The target is the ribosomal processing cysteine protease Prp from an Oscillospiraceae bacterium.

Target sequence: MIKVTIFYQKKNSVSGFKIEGHSGYSEKGSDIVCSAVTTVAMTVVNGLTDVVGIRTKAKVCDGFLECIFPKKLSAEQEYGAKVLTDSMYLTLKNIEQQYKDYIVIIERRCSK

Starting minibinder sequence: MFAFFDGEESEEFLIEILRNALETMEYILRNRGSRRYREFIRAAREALERGDFDLLGRVEAEAYFSFRRRRRRRRR

Predicted complex (target, then binder):
Amino acid sequence: MIKVTIFYQKKNSVSGFKIEGHSGYSEKGSDIVCSAVTTVAMTVVNGLTDVVGIRTKAKVCDGFLECIFPKKLSAEQEYGAKVLTDSMYLTLKNIEQQYKDYIVIIERRCSK
Amino acid sequence: MFAFFDGEESEEFLIEILRNALETMEYILRNRGSRRYREFIRAAREALERGDFDLLGRVEAEAYFSFRRRRRRRRR
């Protein structure tokens, strides 16, 4: 199962996200579900850095993608990041709805 | 609407998501990154046309890493 974790710093302010694991959709490692999730996430990371101008901390390796935002963003950067992460969220929710046994989306909020 | 059909139509749904994401990523990076990075993205689109999803994932990861390494070196 692929686990998508979205981190929120306050209210609905995304501070980062993480994707880990394998879907189990195909045993041969031809994992179209994983490819779709990973490609969407990578496009968002590139949009954050090259369109919005945010210096993210990103780590990519086998079965793992993590993107952490800086603590301080300008108002313009916050808006651009929200547009990109909301779009990512909607796309990933559509994938989750179609592939419920293979992907789960988890939202982590700062409760304390 | 495509979510209403089973099997092969569900995979077509993912393929469309992949195609759109790769086109967007290629557009975002068209004037940025190295020639090698742009070639990796083109290879990823070709892998998608063949349905080689293992290759697709590897090419995407390598392309992203290559792009990030270059930008990190430019800090000074």

All structures and binding outcomes here are computed predictions, and none has been measured experimentally.

## Mutant 1: E11M

Due to E11M, the predicted interaction is severely undermined. In the starting design, E11 in the binder's first helix rests against target I32. With methionine there, the binder has no reliable modelled placement, so no new contacts can be assigned. Methionine would seem to suit an isoleucine neighbour, and the one original contact does not explain the setback. The starting design remains the baseline.

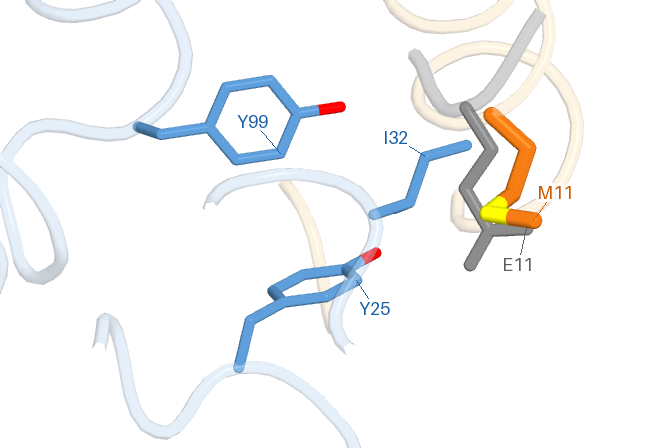
The E11M swap with target Y25, I32 and Y99, showing the old side chain in gray, the new one in orange and target residues in blue. Only one of the repeated predictions is pictured each time, with dashes for its possible hydrogen bonds; only those that persist from model to model count as bonds in the text.

## Mutant 2: A21F

In the presence of A21F, predicted binding to the target appears enhanced. Binder A21, in the first helix, lies against target T39 and V40 and makes a backbone hydrogen bond to T43. Phenylalanine contacts V40 and T43 and reaches across to S87 and T91, probably filling space between target helices that a methyl group leaves empty.

The binder also shifts. Its M25 and L29 gain target L84 and V51 respectively, its I17 trades T91 for N94, and its F13 leaves N94 and I95. This mutant becomes the baseline.

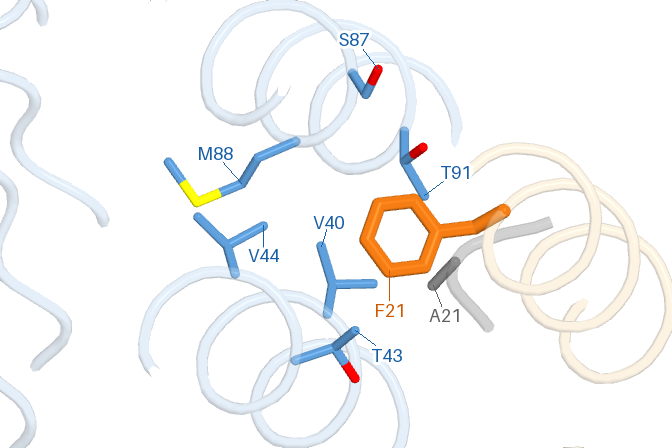
A21F with target V40, T43, S87 and T91, with the old binder overlaid on the new pose.

## Mutant 3: F2L, S10D, R68L, R75A

For F2L, S10D, R68L and R75A together, the predicted binding outlook is negative. Binder positions 2, 68 and 75 lie in loops and make no stable target contact before or after. In the first helix, D10 keeps the serine's backbone hydrogen bond to target Y99 and adds a hydrogen bond to Y25. These contacts do not account for the decline, and the swaps are dropped.

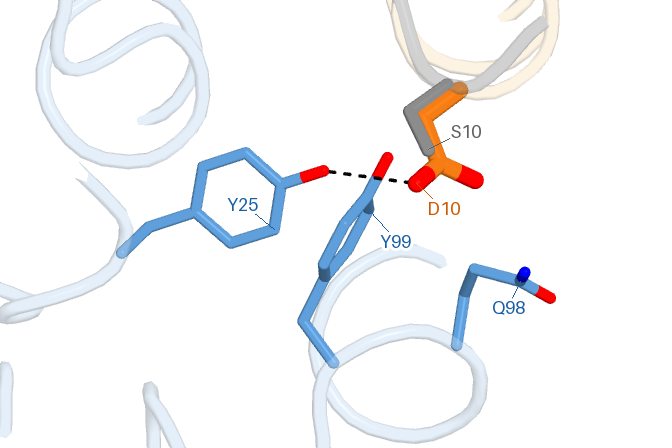
S10D with target Y25, Q98 and Y99.

## Mutant 4: F53M

Due to F53M, the modelled interaction is weakened. F53, in the binder's third helix, sits against target I32 and S35, whereas methionine only grazes these residues and A36. A flexible chain probably covers this helical surface less well than a broad ring. Binder L22 and L29 gain contacts, but binder Y37 loses its hydrogen bond to the backbone of target T43. The baseline keeps F53.

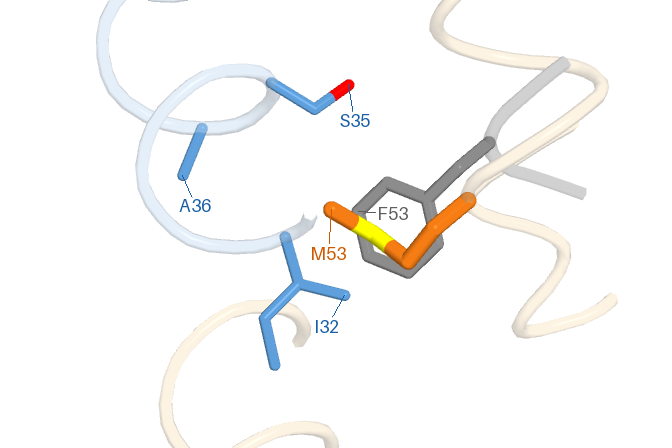
F53M with target I32, S35 and A36.

## Mutant 5: F53N

In the presence of F53N, predicted binding appears greatly diminished. Asparagine gives up the ring's contacts with target I32 and S35 and instead lies against loop residue S30, hydrogen bonding to its backbone. Nearby, binder L56 gains S35 and A63 gains M42, while binder E60 loses its packing against T39.

Together with F53M, this suggests that the site favors a large nonpolar face, for which a new hydrogen bond is a poor substitute. The swap is discarded.

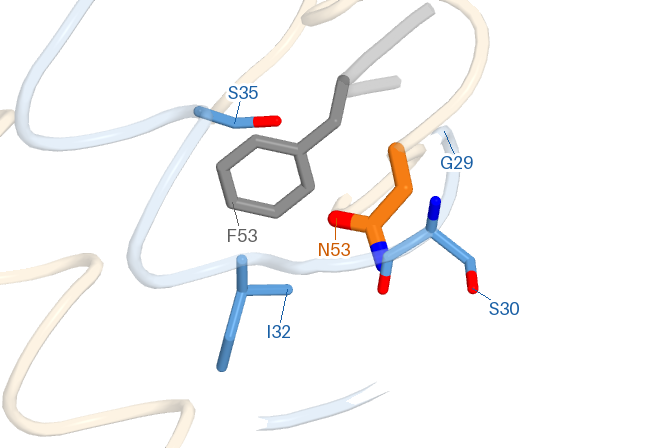
F53N with target G29, S30, I32 and S35.

## Mutant 6: F13P

The predicted binding outlook for F13P is neutral. Binder F13 contacts target Q98 and Y99, and proline retains only Q98. The ring's contact with Y99 therefore seems dispensable. Proline usually disrupts helices, but may be tolerated here because it falls near the start of one. The baseline is unchanged.

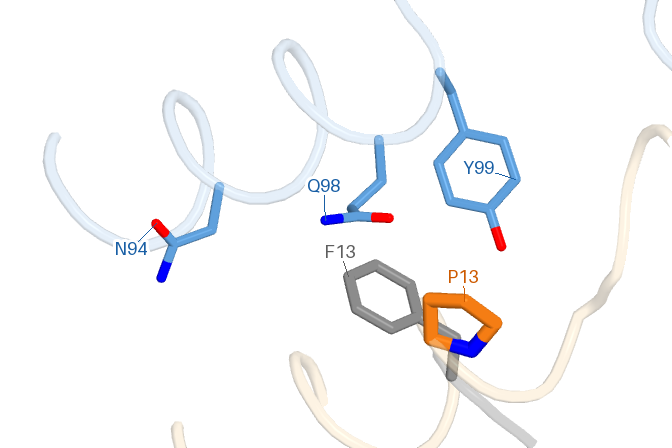
F13P with target N94, Q98 and Y99.

## Mutant 7: R38S, A44L, G57Q, E60A

Due to R38S, A44L, G57Q and E60A, the predicted interaction is strongly reinforced. In the binder's second helix, position 38 stays clear of the target, while L44 reaches target T39, which alanine did not. In the third helix, Q57 replaces a glycine that had no stable contact, packing against target S35 and T38 and hydrogen bonding to T38. Binder E60 had contacted T39 and hydrogen bonded to T43, whereas A60 settles against T38 and M42.

Elsewhere, binder L29 gains target L84, F40 gains N46, and F53 forms a backbone hydrogen bond to S35. Filling gaps while removing a charge from a largely uncharged surface plausibly improves the fit, although no single swap can be credited. All four enter the baseline.

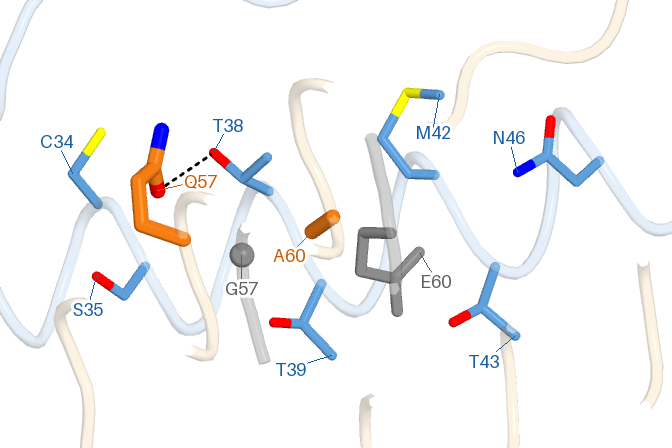
E60A and G57Q with target S35, T38, T39, M42 and T43.

## Mutant 8: Y37F

In the presence of Y37F, predicted binding appears unaffected. Y37, in the binder's second helix, hydrogen bonds to the backbone of target T43 and lies over N46, G47, D50 and V51. Phenylalanine loses that bond and the D50 contact but keeps the rest, suggesting that the hydroxyl contributes little. Y37 stays in the baseline.

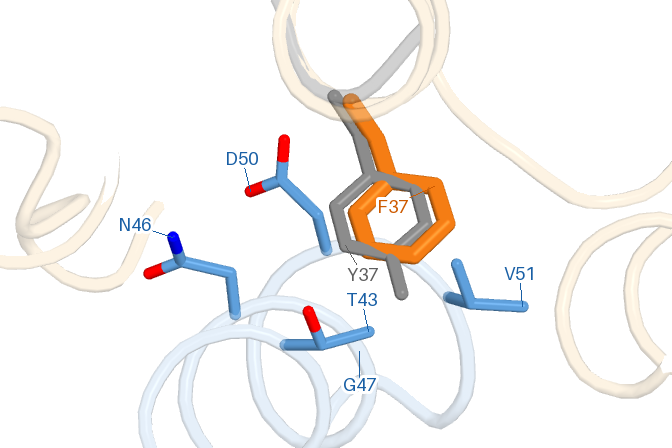
Y37F with target T43, N46, G47, D50 and V51.

## Mutant 9: L14F, L29R, F67L, R70S

For L14F, L29R, F67L and R70S combined, the computed binding outlook is neutral. Binder F14 preserves the leucine's contacts with target I32, A36, I95 and Y99 and adds V33, so this mostly hydrophobic patch seems to accept a larger residue. Binder R29 keeps V51 but loses L84.

In the binder's tail, L67 gives up the target loop at G53, I54 and R55, and S70 loses a marginal contact with D50. Gains and losses may cancel, or each may be small. None of the swaps is retained.

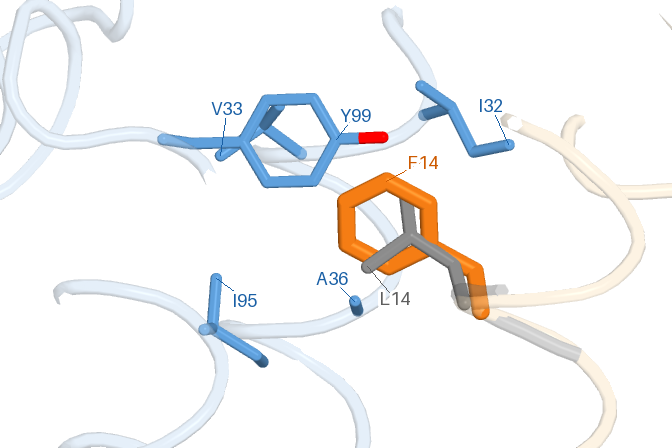
L14F with target I32, V33, A36, I95 and Y99.

## Mutant 10: L18F, G33N, F53G, F65M

Due to L18F, G33N, F53G and F65M, the modelled interaction is heavily undermined. The binder shifts, and its position 18 moves from target A36 and T39 to T39 and V40. Binder N33 loses the glycine's faint contact with D50 and V51. G53 no longer touches I32 or S35, and M65, in the tail, loses both the packing on N46 and D50 and the backbone hydrogen bond to N46.

Removing the ring at binder position 53 is a likely contributor, given the earlier swaps there, but this mutant does not isolate it. The baseline stands.

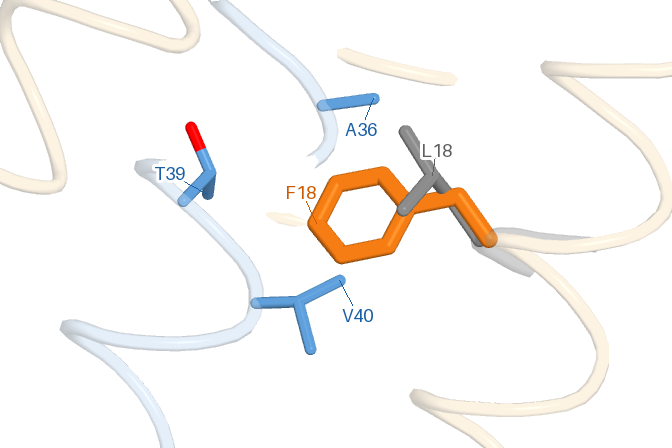
L18F with target A36, T39 and V40.

## Mutant 11: M25E, L29Y, A61W, F67E

In the presence of M25E, L29Y, A61W and F67E, predicted binding appears sharply diminished. Binder E25 exchanges the methionine's packing on target T43 and L84 for a hydrogen bond to S87, while Y29 keeps the leucine's partners, V51 and L84. In the third helix, W61 presses against target T38, M42, V60 and L65, where alanine only brushed T38 and V60. Binder E67 leaves the target's G53 to R55 loop.

A charge beside L84 or crowding by tryptophan could be responsible, but the causes cannot be separated. The set is dropped.

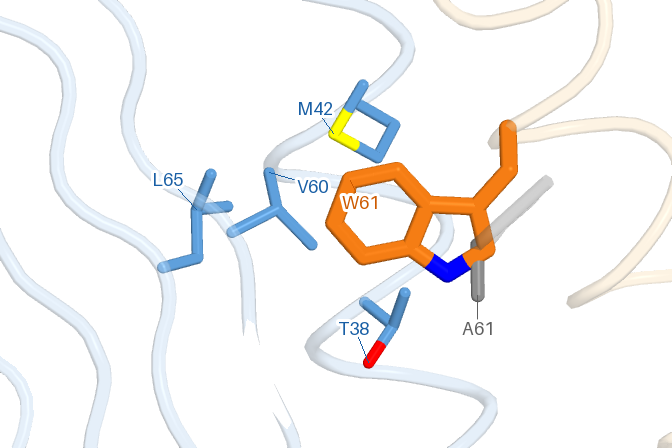
A61W with target T38, M42, V60 and L65.

## Mutant 12: F4L

F4L has a neutral predicted binding outlook. F4, in the binder's N-terminal loop, touches target Q98, while leucine makes no lasting contact. This peripheral packing seems to add little, and the baseline is unchanged.

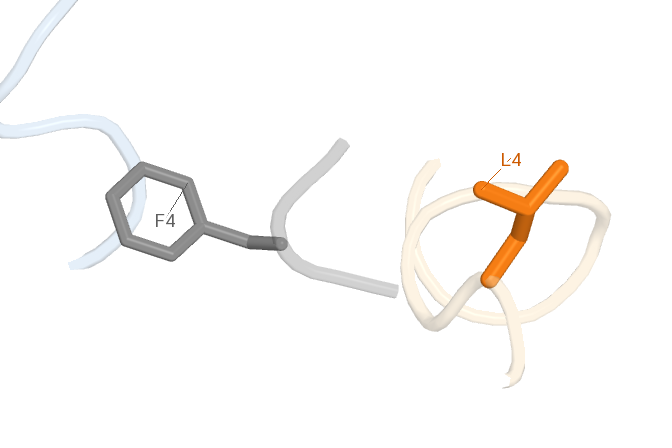
F4L with the old binder overlaid on the new pose and no target residue near enough to be drawn.

## Mutant 13: S10D

With S10D alone, the predicted interaction is undisturbed. Binder D10 keeps the backbone hydrogen bond to target Y99 and adds another hydrogen bond and packing with the same residue, without evident benefit. This hints that the decline in mutant 3 involved its other swaps, although the baseline then was different. S10 is retained.

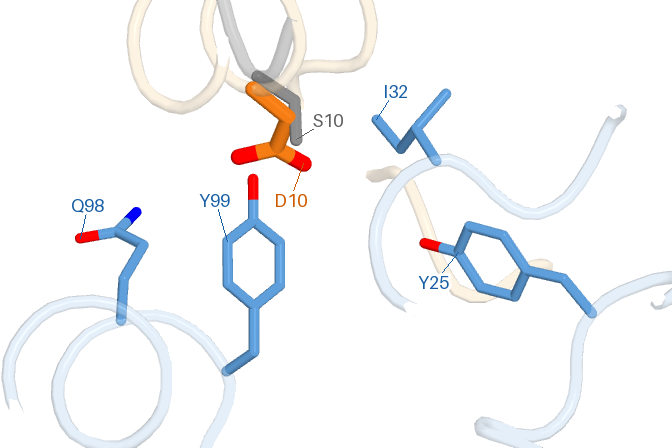
S10D with target Y25, I32, Q98 and Y99.

## Mutant 14: M25L

In the presence of M25L, modelled binding appears essentially the same. In the binder's first helix, leucine keeps the methionine's contact with target L84 and trades T43 for S87. Binder L18 and L29 lose T39 and L84 respectively, while F67 gains D50. Either nonpolar side chain seems adequate here, and the baseline keeps M25.

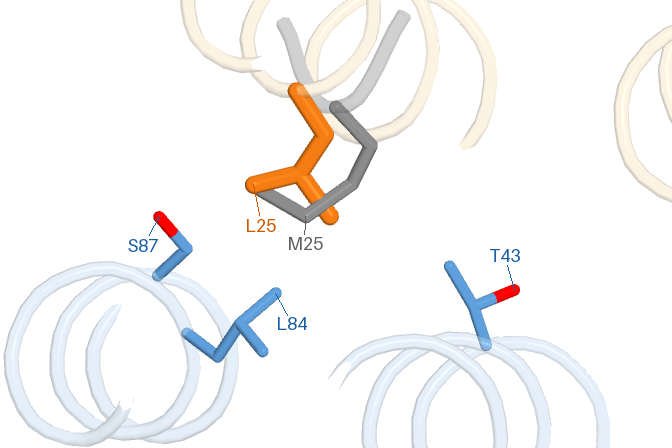
M25L with target T43, L84 and S87.

## Mutant 15: F13T, L14K, G33S, F67L

For F13T, L14K, G33S and F67L together, the predicted binding outlook is strongly negative. Binder T13 retains only target Q98, and K14 keeps I32, A36 and Y99 but loses I95. Binder S33 loses a slight contact with D50 and V51, and L67 moves from the G53 to R55 loop onto N46 and D50. Binder M25, F40 and F53 also lose interactions.

Proline at position 13 and leucine at 67 were tolerated in earlier mutants, so the lysine's charge in a hydrophobic patch is the likeliest cause, though it is not tested alone. The swaps are discarded.

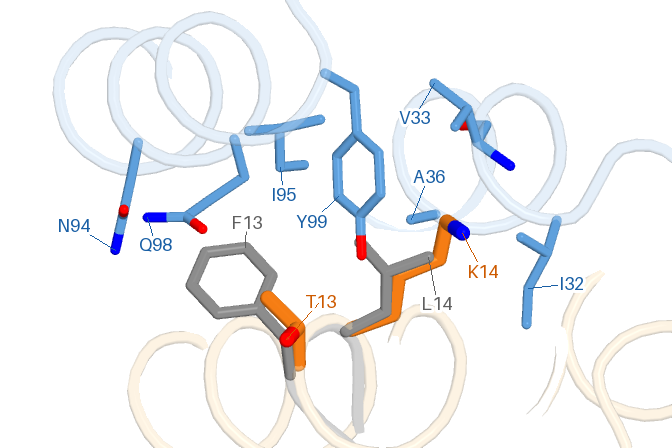
L14K and F13T with target I32, A36, I95, Q98 and Y99.

## Mutant 16: I28V

With I28V, the computed interaction is undisturbed. Both side chains, late in the binder's first helix, contact target V83, so the extra carbon of isoleucine seems unnecessary. Binder D54 gains a hydrogen bond to target S30 with no apparent benefit. The baseline keeps I28.

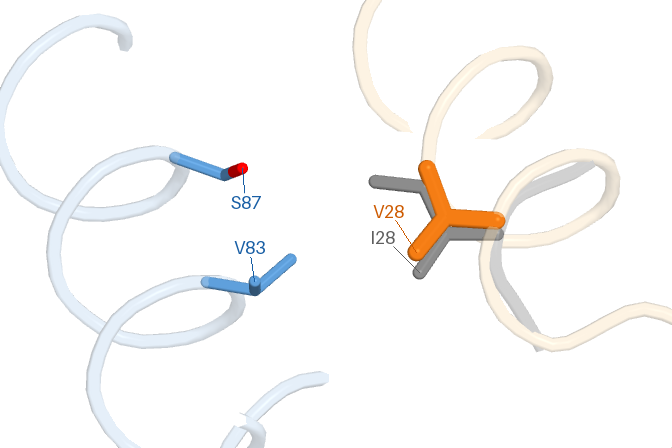
I28V with target V83 and S87.

## Mutant 17: R32K

In the presence of R32K, predicted binding appears unaffected. In the loop after the binder's first helix, arginine and lysine both only skim target D50 and V51. The swap preserves the positive charge at a marginal contact, which probably explains the lack of change. It is not adopted.

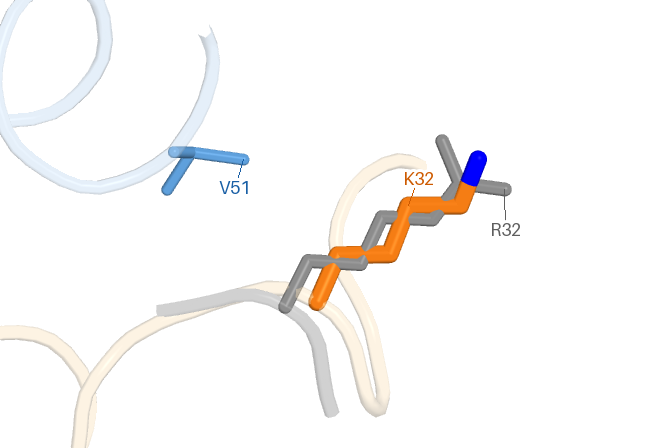
R32K with target V51.

## Overall design and target preferences

The best design is mutant 7, which carries A21F, R38S, A44L, G57Q and E60A. Its predicted binding is far better than that of the starting design, and its interface is modelled with confidence.

Final sequence: MFAFFDGEESEEFLIEILRNFLETMEYILRNRGSRRYSEFIRALREALERGDFDLLQRVAAEAYFSFRRRRRRRRR

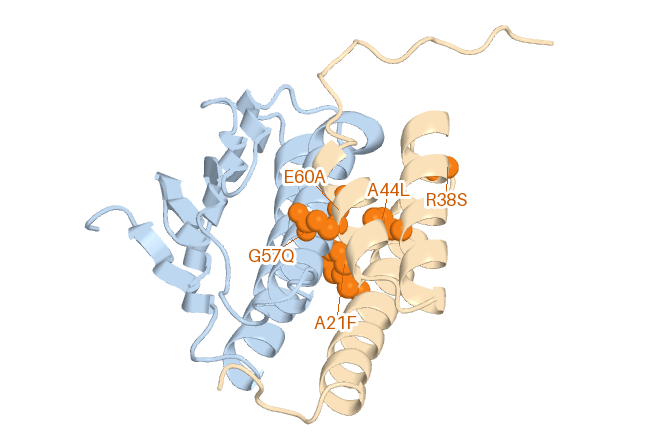
The final complex, with the target in pale blue, the binder in pale orange and side chains that differ from the start as orange spheres.

The predictions favor broad, mostly nonpolar coverage of the target's helices. The clearest preferences are for phenylalanine at binder position 21, among target V40, T43, S87 and T91, and at position 53, against I32 and S35. Leucine or phenylalanine appears to suit position 14 near target I32 and I95, and methionine or leucine suits position 25 beside L84.

Along target S35 to M42, the favored combination is a nonpolar L44, a hydrogen-bonding Q57 and a small A60, introduced together with S38. Either aromatic ring tested serves at binder position 37, over target N46, G47 and V51. Binder R36 forms a salt bridge with target D50, and Y64 covers M42, V45, A58 and V60, but neither is varied. Binder positions 4, 10, 13, 28 and 32 tolerate the single swaps tried.

The predictions argue against methionine at binder position 11 and against replacing the ring at 53 with a flexible or small polar side chain. Less certainly, since the evidence comes from combined swaps, they disfavor charges at 14 and 25 and tryptophan at 61. Extra hydrogen bonds at the edge of the interface bring no predicted gain on their own.